Our starting design is a 64-residue minibinder that lays its second and third helices against a largely helical face of the target, a bacterial adenine-specific DNA methyltransferase, or possibly one domain of it.

Here is the target: MNQHNLSSFIWSVADLLRGDYKQSEYGKVILPFTVLRRLDCVLAPTKEAVLKEKQKREDAGINPEPFLLKKSGLLFYNTSPLDIKKLMGDQDNIAENMFSYIDAFSPAVRDIFECFDFHTQVQRLDKAGLLYLVTEKFANIDLHPEFVSTGVA

And here is the starting binder: SKEELIKEIEDMIEEYPEDNASVVIQVLKDLVKETDNEEILKAIREVLEKIAKKLRRRRRRRAR

Structure prediction before any mutation:
């Protein structure tokens, strides 16, 4: 599927939020979810290798974090076994699992997610009964990066 | 203005090319190009200022 109309997708997400968010607040959801989905897509090729490296170092009693950047080949990593599509498999625990996924990013990325106040928005969406629906929208869109600037190249 | 915002984003990317925040900043640039929604553009500008502040603090801590 050729995904080239992010604008139409953004409007479809806004429609879900209309009853619970003001128009001035749509960015509070759309921005961090778009970022999260892009990072999720970028992580996918090396995720298994990163998880194996983490386990290897932990089994040896060593802090794995210095090795995970090298294994990801990126400026960041995520140590959760989850990804956005796997969140869809456990609807009852989606908020808890989303927090676990977000918190598993390397520290510098976690700091950037604080700029979005994303934990608060996840809680708000969950209370409104919207978290699964919004997450599903982003899980089903292909946000392949036109460019991956990670410092590897 | 949308063009002004894109220029600001491009300047940030050029200033911090090796920071892991560049991936996030690139996503925000793509959003600016894809939407004319003024509330989304405003939200992007606000979050970019927060990111810029964090990047300036990181640069100061790394300077030796």
């Amino acid at each position: 599927m050729n995904q080239h109309n992010l604008s139409s997708f953004i409007w479809s997400v806004a429609d879900l939020l209309r009853g619970d968010y003001k128009q001035s607040e749509y960015g509070k959801v759309i921005l961090p979810f778009t970022v999260l989905r892009r990072l999720d897509c970028v992580l996918a090729p090396t995720k298994e290798a990163v998880l194996k490296e983490k386990q290897k170092r932990e089994d040896a009693g060593i802090n794995p974090e210095p090795f995970l950047l090298k294994k990801s080949g990126l400026l960041f990593y995520n140590t959760s076994p989850l990804d956005i599509k796997k969140l869809m498999g456990d609807q009852d625990n989606i908020a808890e699992n989303m927090f676990s996924y977000i918190d598993a990013f390397s520290p510098a990325v976690r700091d950037i997610f604080e700029c979005f106040d994303f934990h608060t928005q996840v809680q708000r969406l969950d209370k409104a009964g919207l978290l699964y629906l919004v997450t599903e929208k982003f899980a089903n869109i292909d946000l392949h990066p036109e460019f991956v600037s990670t410092g590897v190249a | 203005s949308k063009e002004e915002l894109i220029k600001e984003i491009e300047d940030m990317i050029e200033e911090y090319p090796e920071d892991n925040a560049s991936v996030v900043i690139q996503v925000l640039k793509d959003l600016v190009k894809e939407t004319d929604n003024e509330e989304i553009l405003k939200a992007i500008r606000e979050v970019l200022e927060k990111i810029a502040k964090k990047l300036r603090r990181r640069r100061r801590r790394r300077a030796r």

Every complex we look at is a model, and every binding outcome is a prediction drawn from it, with nothing measured.

On the binder's second helix, Val23, Val24 and Val27 cover a mostly hydrophobic stretch that includes the target's Val35, Leu39, Phe76 and Ile112. On its third helix, Val47 and Ile51 rest against the target's Cys115, while Lys54 forms a salt bridge with the target's Glu114. Each candidate is compared with the parent sequence, meaning the best design so far, and substitutions always refer to the binder.

## Candidate 1: position 51

We try p.Ile51Gly, and binding to the target drops sharply, per the model. Ile51, on the third helix, packs against the target's Ile112 and Cys115, whereas glycine only grazes Cys115. Removing the side chain probably leaves a hydrophobic gap, and glycine also tends to destabilize helices. We keep isoleucine.

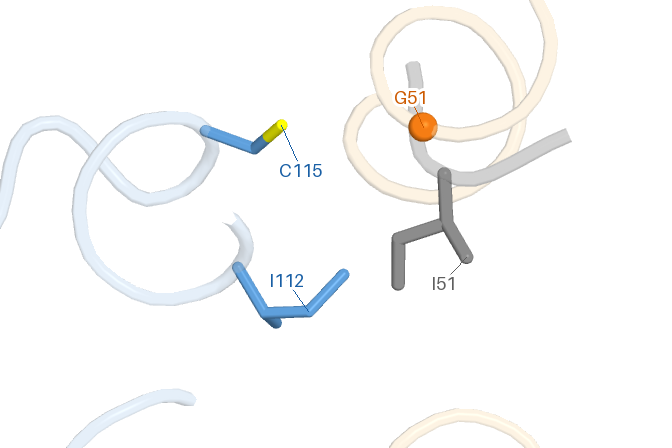
Here is p.Ile51Gly beside the target's Ile112 and Cys115, with the old side chain gray, the new one orange and target residues blue. In every panel, a dashed line is a polar contact in that particular model; the text counts only contacts that most of the models share.

## Candidate 2: position 24

Carrying p.Val24Lys, the design is predicted to bind more weakly than the parent sequence. Valine sits among the target's Val35, Ile112 and Phe116. Lysine retains only Ile112 of these, forms a salt bridge with the target's Asp111, and the whole binder shifts. The new ion pair apparently cannot repay the lost hydrophobic packing, so valine stays.

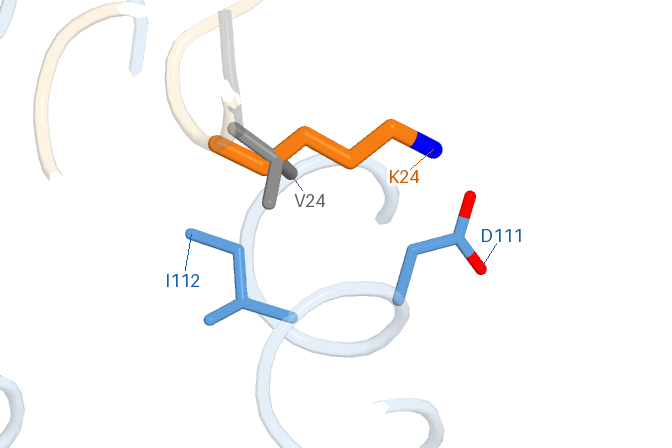
With the old binder laid onto the new pose, p.Val24Lys appears near the target's Asp111 and Ile112.

## Candidate 3: position 40

The binder is altered by p.Ile40Trp, and its modelled grip loosens. Isoleucine lies against the target's Tyr26 and Ile30. Tryptophan keeps Ile30 but trades Tyr26 for the target's Ile10 and Leu31, while the binder's neighboring Glu39 leaves the target's Gln23. The large ring may be awkward to fit here, and we set it aside.

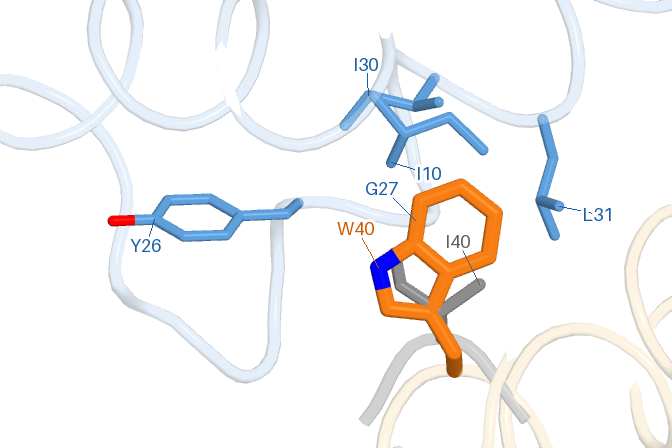
This is p.Ile40Trp among the target's Ile10, Tyr26, Ile30 and Leu31.

## Candidate 4: positions 26, 27, 43 and 58

Together, p.Gln26His, p.Val27Gln, p.Ala43Ile and p.Arg58Phe greatly weaken predicted binding. Position 26 has no lasting contact either way, and Ile43 gains packing around the target's Gly27. However, Gln27 gives up valine's close fit against the target's Thr34, Val35 and Arg38, and Phe58 loses arginine's hydrogen bond to the target's Ala108 backbone. A long polar side chain at 27 is a plausible cause, though we cannot separate the four. None is kept.

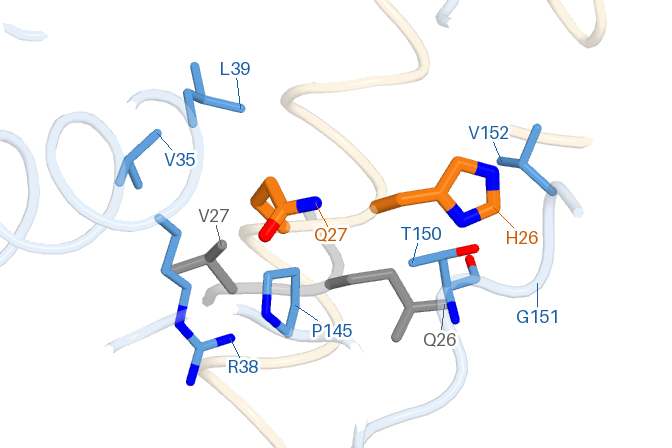
We see p.Val27Gln and p.Gln26His, with target residues including Val35, Arg38 and Leu39.

## Candidate 5: positions 27, 39, 44 and 58

With p.Val27Ile, p.Glu39Gln, p.Ile44His and p.Arg58Ala, the complex is expected to form less readily. Ile27 exchanges the target's Thr34 for Leu39, and Ala58 no longer reaches the target's Ala108. Gln39 and His44 keep their old partners, although histidine is a more polar neighbor for the target's Leu31. The binder's Val23 and Val24 also lose some packing, so the cost may be shared. The parent sequence stands.

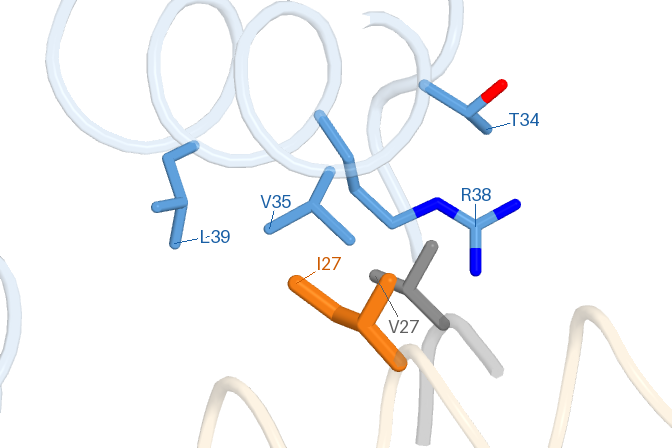
Here p.Val27Ile faces the target's Thr34, Val35, Arg38 and Leu39.

## Candidate 6: position 47

If we make p.Val47Tyr, the parent sequence remains the better binder in the prediction. Tyrosine keeps valine's contacts with the target's Cys115 and Phe116 and adds the target's Leu31. Yet the binder's Val23, Val27 and Glu39 each lose a partner, suggesting that the extra bulk disturbs how both helices sit. Valine stays.

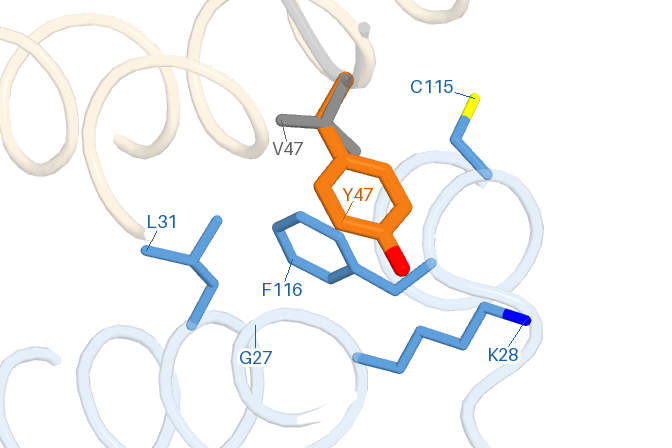
This view shows p.Val47Tyr with the target's Leu31, Cys115 and Phe116.

## Candidate 7: positions 24 and 39

We try p.Val24Ile with p.Glu39Asp, and computed binding rises. Ile24 meets the same target residues as valine, Val35, Ile112 and Phe116, and may fill the space better while staying uncharged, unlike lysine. The shorter Asp39 trades packing on the target's Ser24 for a hydrogen bond to the target's Gln23. Elsewhere, the binder's Lys54 gains a salt bridge with the target's Asp111. Either substitution could be responsible, and both enter the parent sequence.

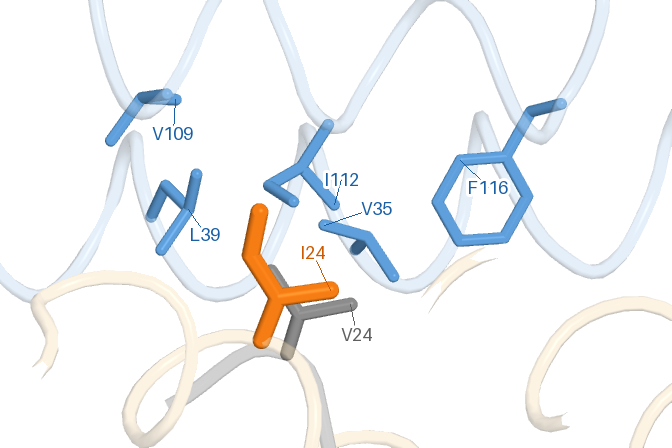
Here is p.Val24Ile with the target's Val35, Ile112 and Phe116.

## Candidate 8: positions 23, 30, 51 and 54

Carrying p.Val23Ile, p.Asp30Asn, p.Ile51Met and p.Lys54Gln, the design is expected to be a weaker binder than the parent sequence. Ile23 adds the target's Val42, and Met51 keeps isoleucine's partners. Asn30 swaps a salt bridge with the target's Arg38 for a hydrogen bond to the target's Phe147 backbone. Gln54 hydrogen-bonds to the target's Asp111 backbone but forfeits the salt bridges to Asp111 and Glu114. Losing positive charge beside those acids may matter, though nothing isolates it. We keep none.

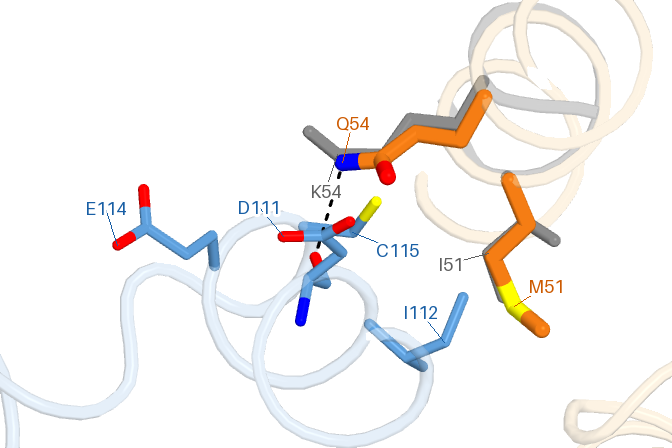
We see p.Lys54Gln and p.Ile51Met against the target's Asp111, Ile112, Glu114 and Cys115.

## Candidate 9: positions 27 and 34

The binder is altered by p.Val27Phe and p.Glu34Tyr, and its predicted grip stays about as it was. Phe27 covers the same target residues as valine, Thr34, Val35 and Arg38. Tyr34 leaves the target's Leu6 for Val148 and removes a negative charge near the target's Glu146. Meanwhile, the binder's Asn20 loses its packing. Gains and losses may cancel, and the parent sequence is unchanged.

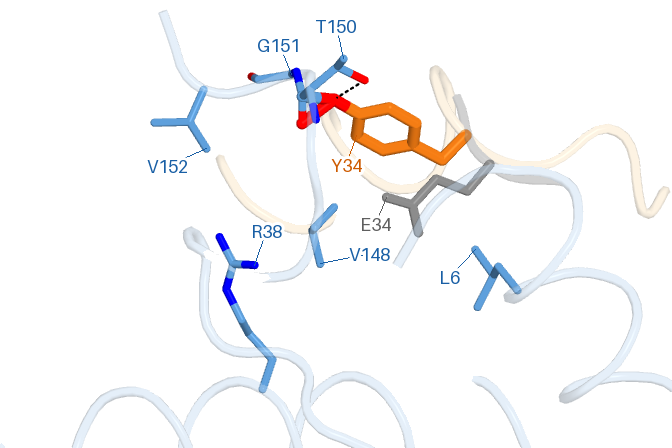
This is p.Glu34Tyr with target residues including Leu6, Arg38 and Val148.

## Candidate 10: positions 23, 27, 30 and 54

Together, p.Val23Ile, p.Val27Thr, p.Asp30Gly and p.Lys54Arg strengthen modelled binding. Ile23 extends valine's reach from the target's Leu39 and Phe76 to Arg38 and Val42. Thr27, similar in shape to valine, keeps the same partners. Gly30 abandons the salt bridge with the target's Arg38, so that pairing seems dispensable. Arg54 preserves both salt bridges to the target's Asp111 and Glu114 and adds a hydrogen bond to the Asp111 backbone.

That makes arginine an appealing explanation, but Ile23, also present in candidate 8, could help too. All four are carried forward.

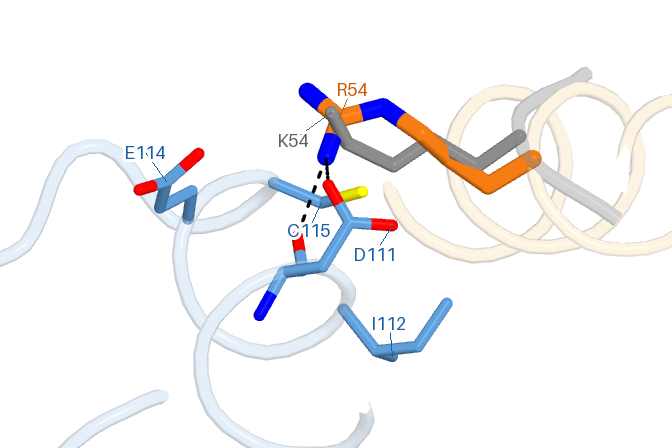
Here p.Lys54Arg sits by the target's Asp111, Glu114 and Cys115.

## Candidate 11: position 33

With p.Lys33Met, the complex is predicted to form about as readily. Lysine, on the second helix, has no lasting contact, and methionine merely brushes the target's Gln3. The binder's Glu34 gains a hydrogen bond to that residue's backbone, without evident benefit. Position 33 seems peripheral, and lysine stays.

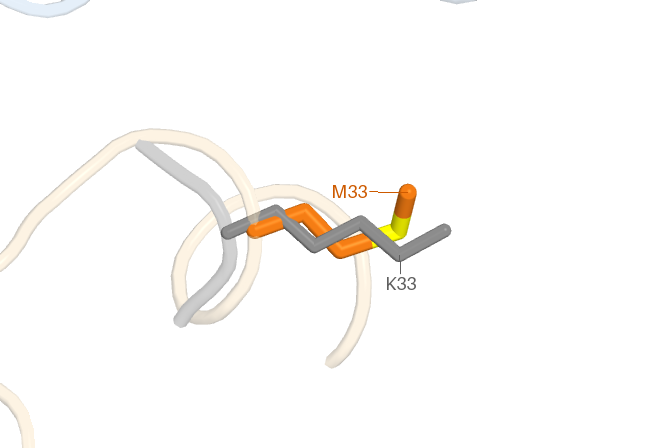
This view shows p.Lys33Met, with no target residue near enough to draw.

## Candidate 12: positions 18 and 58

If we make p.Glu18Lys and p.Arg58Asn, the parent sequence is roughly matched in computed binding. Loop position 18 only skims the target's Leu75 with either charge. Asn58 gives up arginine's hydrogen bond to the target's Ala108, its packing there and on Ile112, and its salt bridge with Asp111. The contacts don't explain why this costs so little, and it cautions us against blaming earlier setbacks on losing Arg58. Neither substitution is kept.

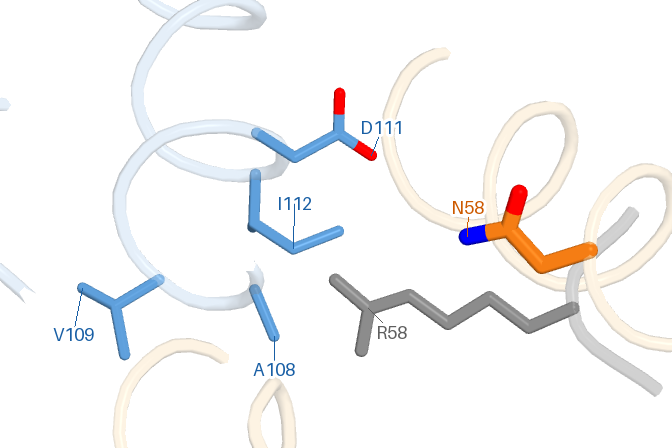
We see p.Arg58Asn near the target's Ala108, Asp111 and Ile112.

## Candidate 13: positions 19, 34, 39 and 47

We try p.Asp19Asn, p.Glu34Ser, p.Asp39Ser and p.Val47Ala, and binding falls, per the model. Asn19 still grazes the target's Leu75, Ser34 stays on the target's Leu6, and Ser39 adds a hydrogen bond to the target's Gly27 backbone. Ala47 keeps the target's Phe116 but loses Cys115, and the binder's Ile24 slips off Phe116. Thinner hydrophobic packing is a possible cause, and we discard the set.

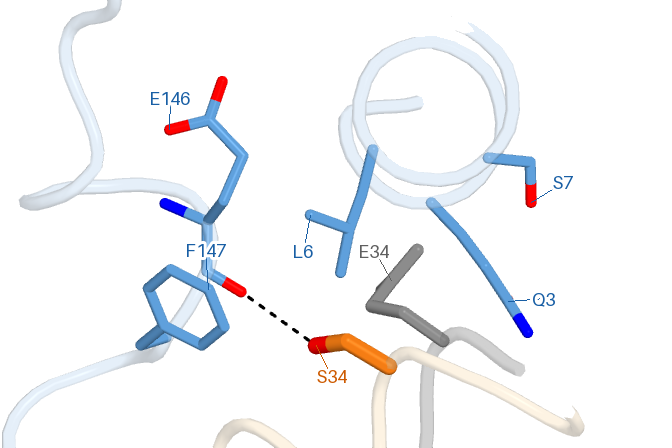
Here is p.Glu34Ser with target residues including Gln3, Leu6 and Ser7.

## Candidate 14: position 18

Carrying p.Glu18Ile, the design is predicted to bind much like the parent sequence. Isoleucine makes only the same glancing contact with the target's Leu75 as glutamate. This loop position probably lies too far out for a hydrophobic side chain to help, so glutamate stays.

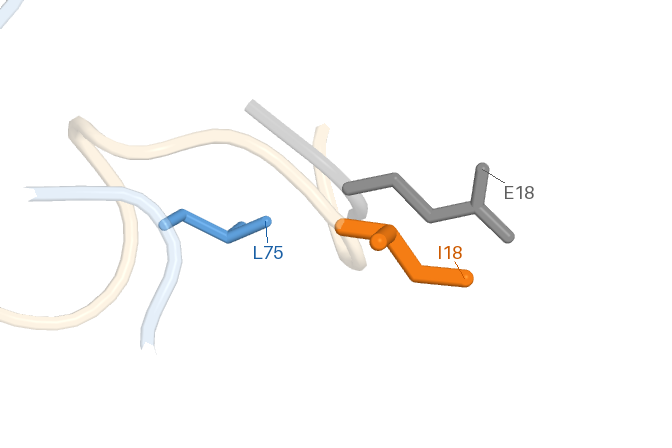
This is p.Glu18Ile beside the target's Leu75.

## Candidate 15: position 20

The binder is altered by p.Asn20Ala, and its modelled grip tightens. Asparagine, early in the second helix, touches the target's Leu75 and Ala108, while alanine touches only Leu75, so contacts alone don't explain the gain. Alanine favors helices, and it may spare the binder from burying a polar amide against nonpolar neighbors. It joins the parent sequence.

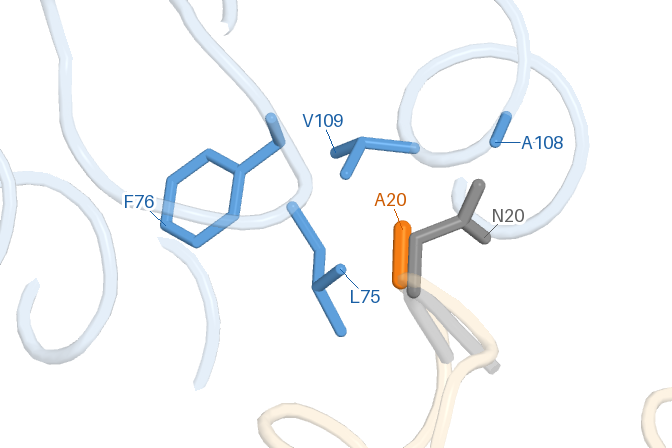
Here p.Asn20Ala lies near the target's Leu75, Phe76, Ala108 and Val109.

## Candidate 16: positions 29 and 44

Together, p.Lys29Leu and p.Ile44Thr leave predicted binding essentially unchanged. Position 29 stays clear of the target. Thr44 loses most of isoleucine's contact with the target's Leu31, while the binder's Leu28, Asp39 and Ile40 pick up contacts that may compensate. We adopt neither.

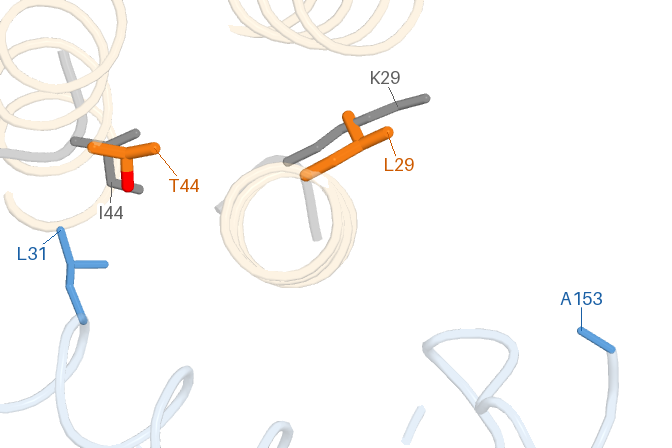
We see p.Ile44Thr and p.Lys29Leu with the target's Leu31 and Ala153.

## Candidate 17: positions 23, 40, 50 and 58

With p.Ile23Leu, p.Ile40Met, p.Lys50Asn and p.Arg58Leu, the complex is expected to form less readily. Leu23 adds the target's Arg38, Met40 packs more fully around the target's Ile30 and Leu31, and Asn50 stays on the target's Cys115. However, Leu58 loses arginine's contacts, and the binder's Thr27 and Val47 come away from the target's Arg38 and Cys115, respectively. As with tryptophan, reaching further from position 40 may disturb the fit elsewhere, but no single cause is established. None is kept.

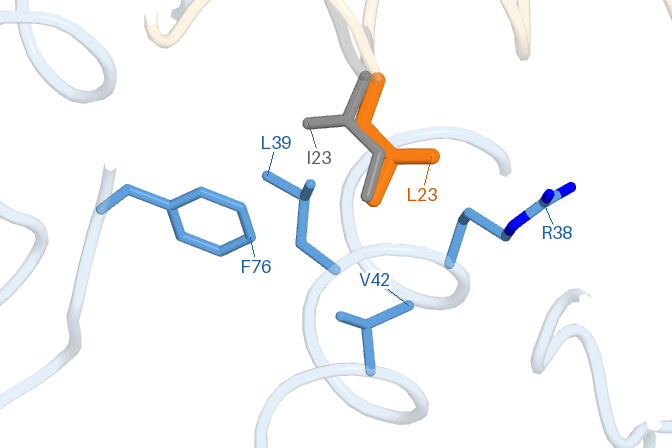
This view shows p.Ile23Leu with the target's Arg38, Leu39, Val42 and Phe76.

## What this target wants

The best design overall is candidate 15, which combines p.Asn20Ala, p.Val23Ile, p.Val24Ile, p.Val27Thr, p.Asp30Gly, p.Glu39Asp and p.Lys54Arg. It is predicted to bind far better than the starting design, and the model is confident about its interface.

Here is its sequence: SKEELIKEIEDMIEEYPEDAASIIIQTLKGLVKETDNEDILKAIREVLEKIAKRLRRRRRRRAR

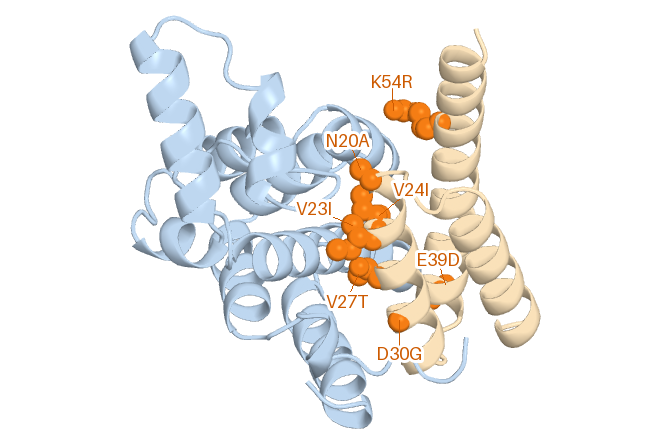
The whole final complex has the target in pale blue and the binder in pale orange, with side chains that differ from the start as orange spheres.

The predictions favor medium-sized, branched hydrophobic side chains at the center of the interface. The binder's Ile24, Val47 and Ile51 cover the target's Val35, Ile112, Cys115 and Phe116 between them, and its Ile23 meets the target's Leu39, Val42 and Phe76. Beside the target's Leu75, they favor a small alanine at binder position 20.

With less certainty, since these arrive in groups, they favor a positive charge at binder position 54 facing the target's Asp111 and Glu114, threonine at 27 and aspartate at 39. Binder positions 18, 29 and 33 appear tolerant, and the salt bridges from 30 and 58 look optional.

What the predictions discourage is lysine at binder position 24, glycine at 51, and large aromatic rings at 40 or 47, even when the new side chain picks up contacts of its own.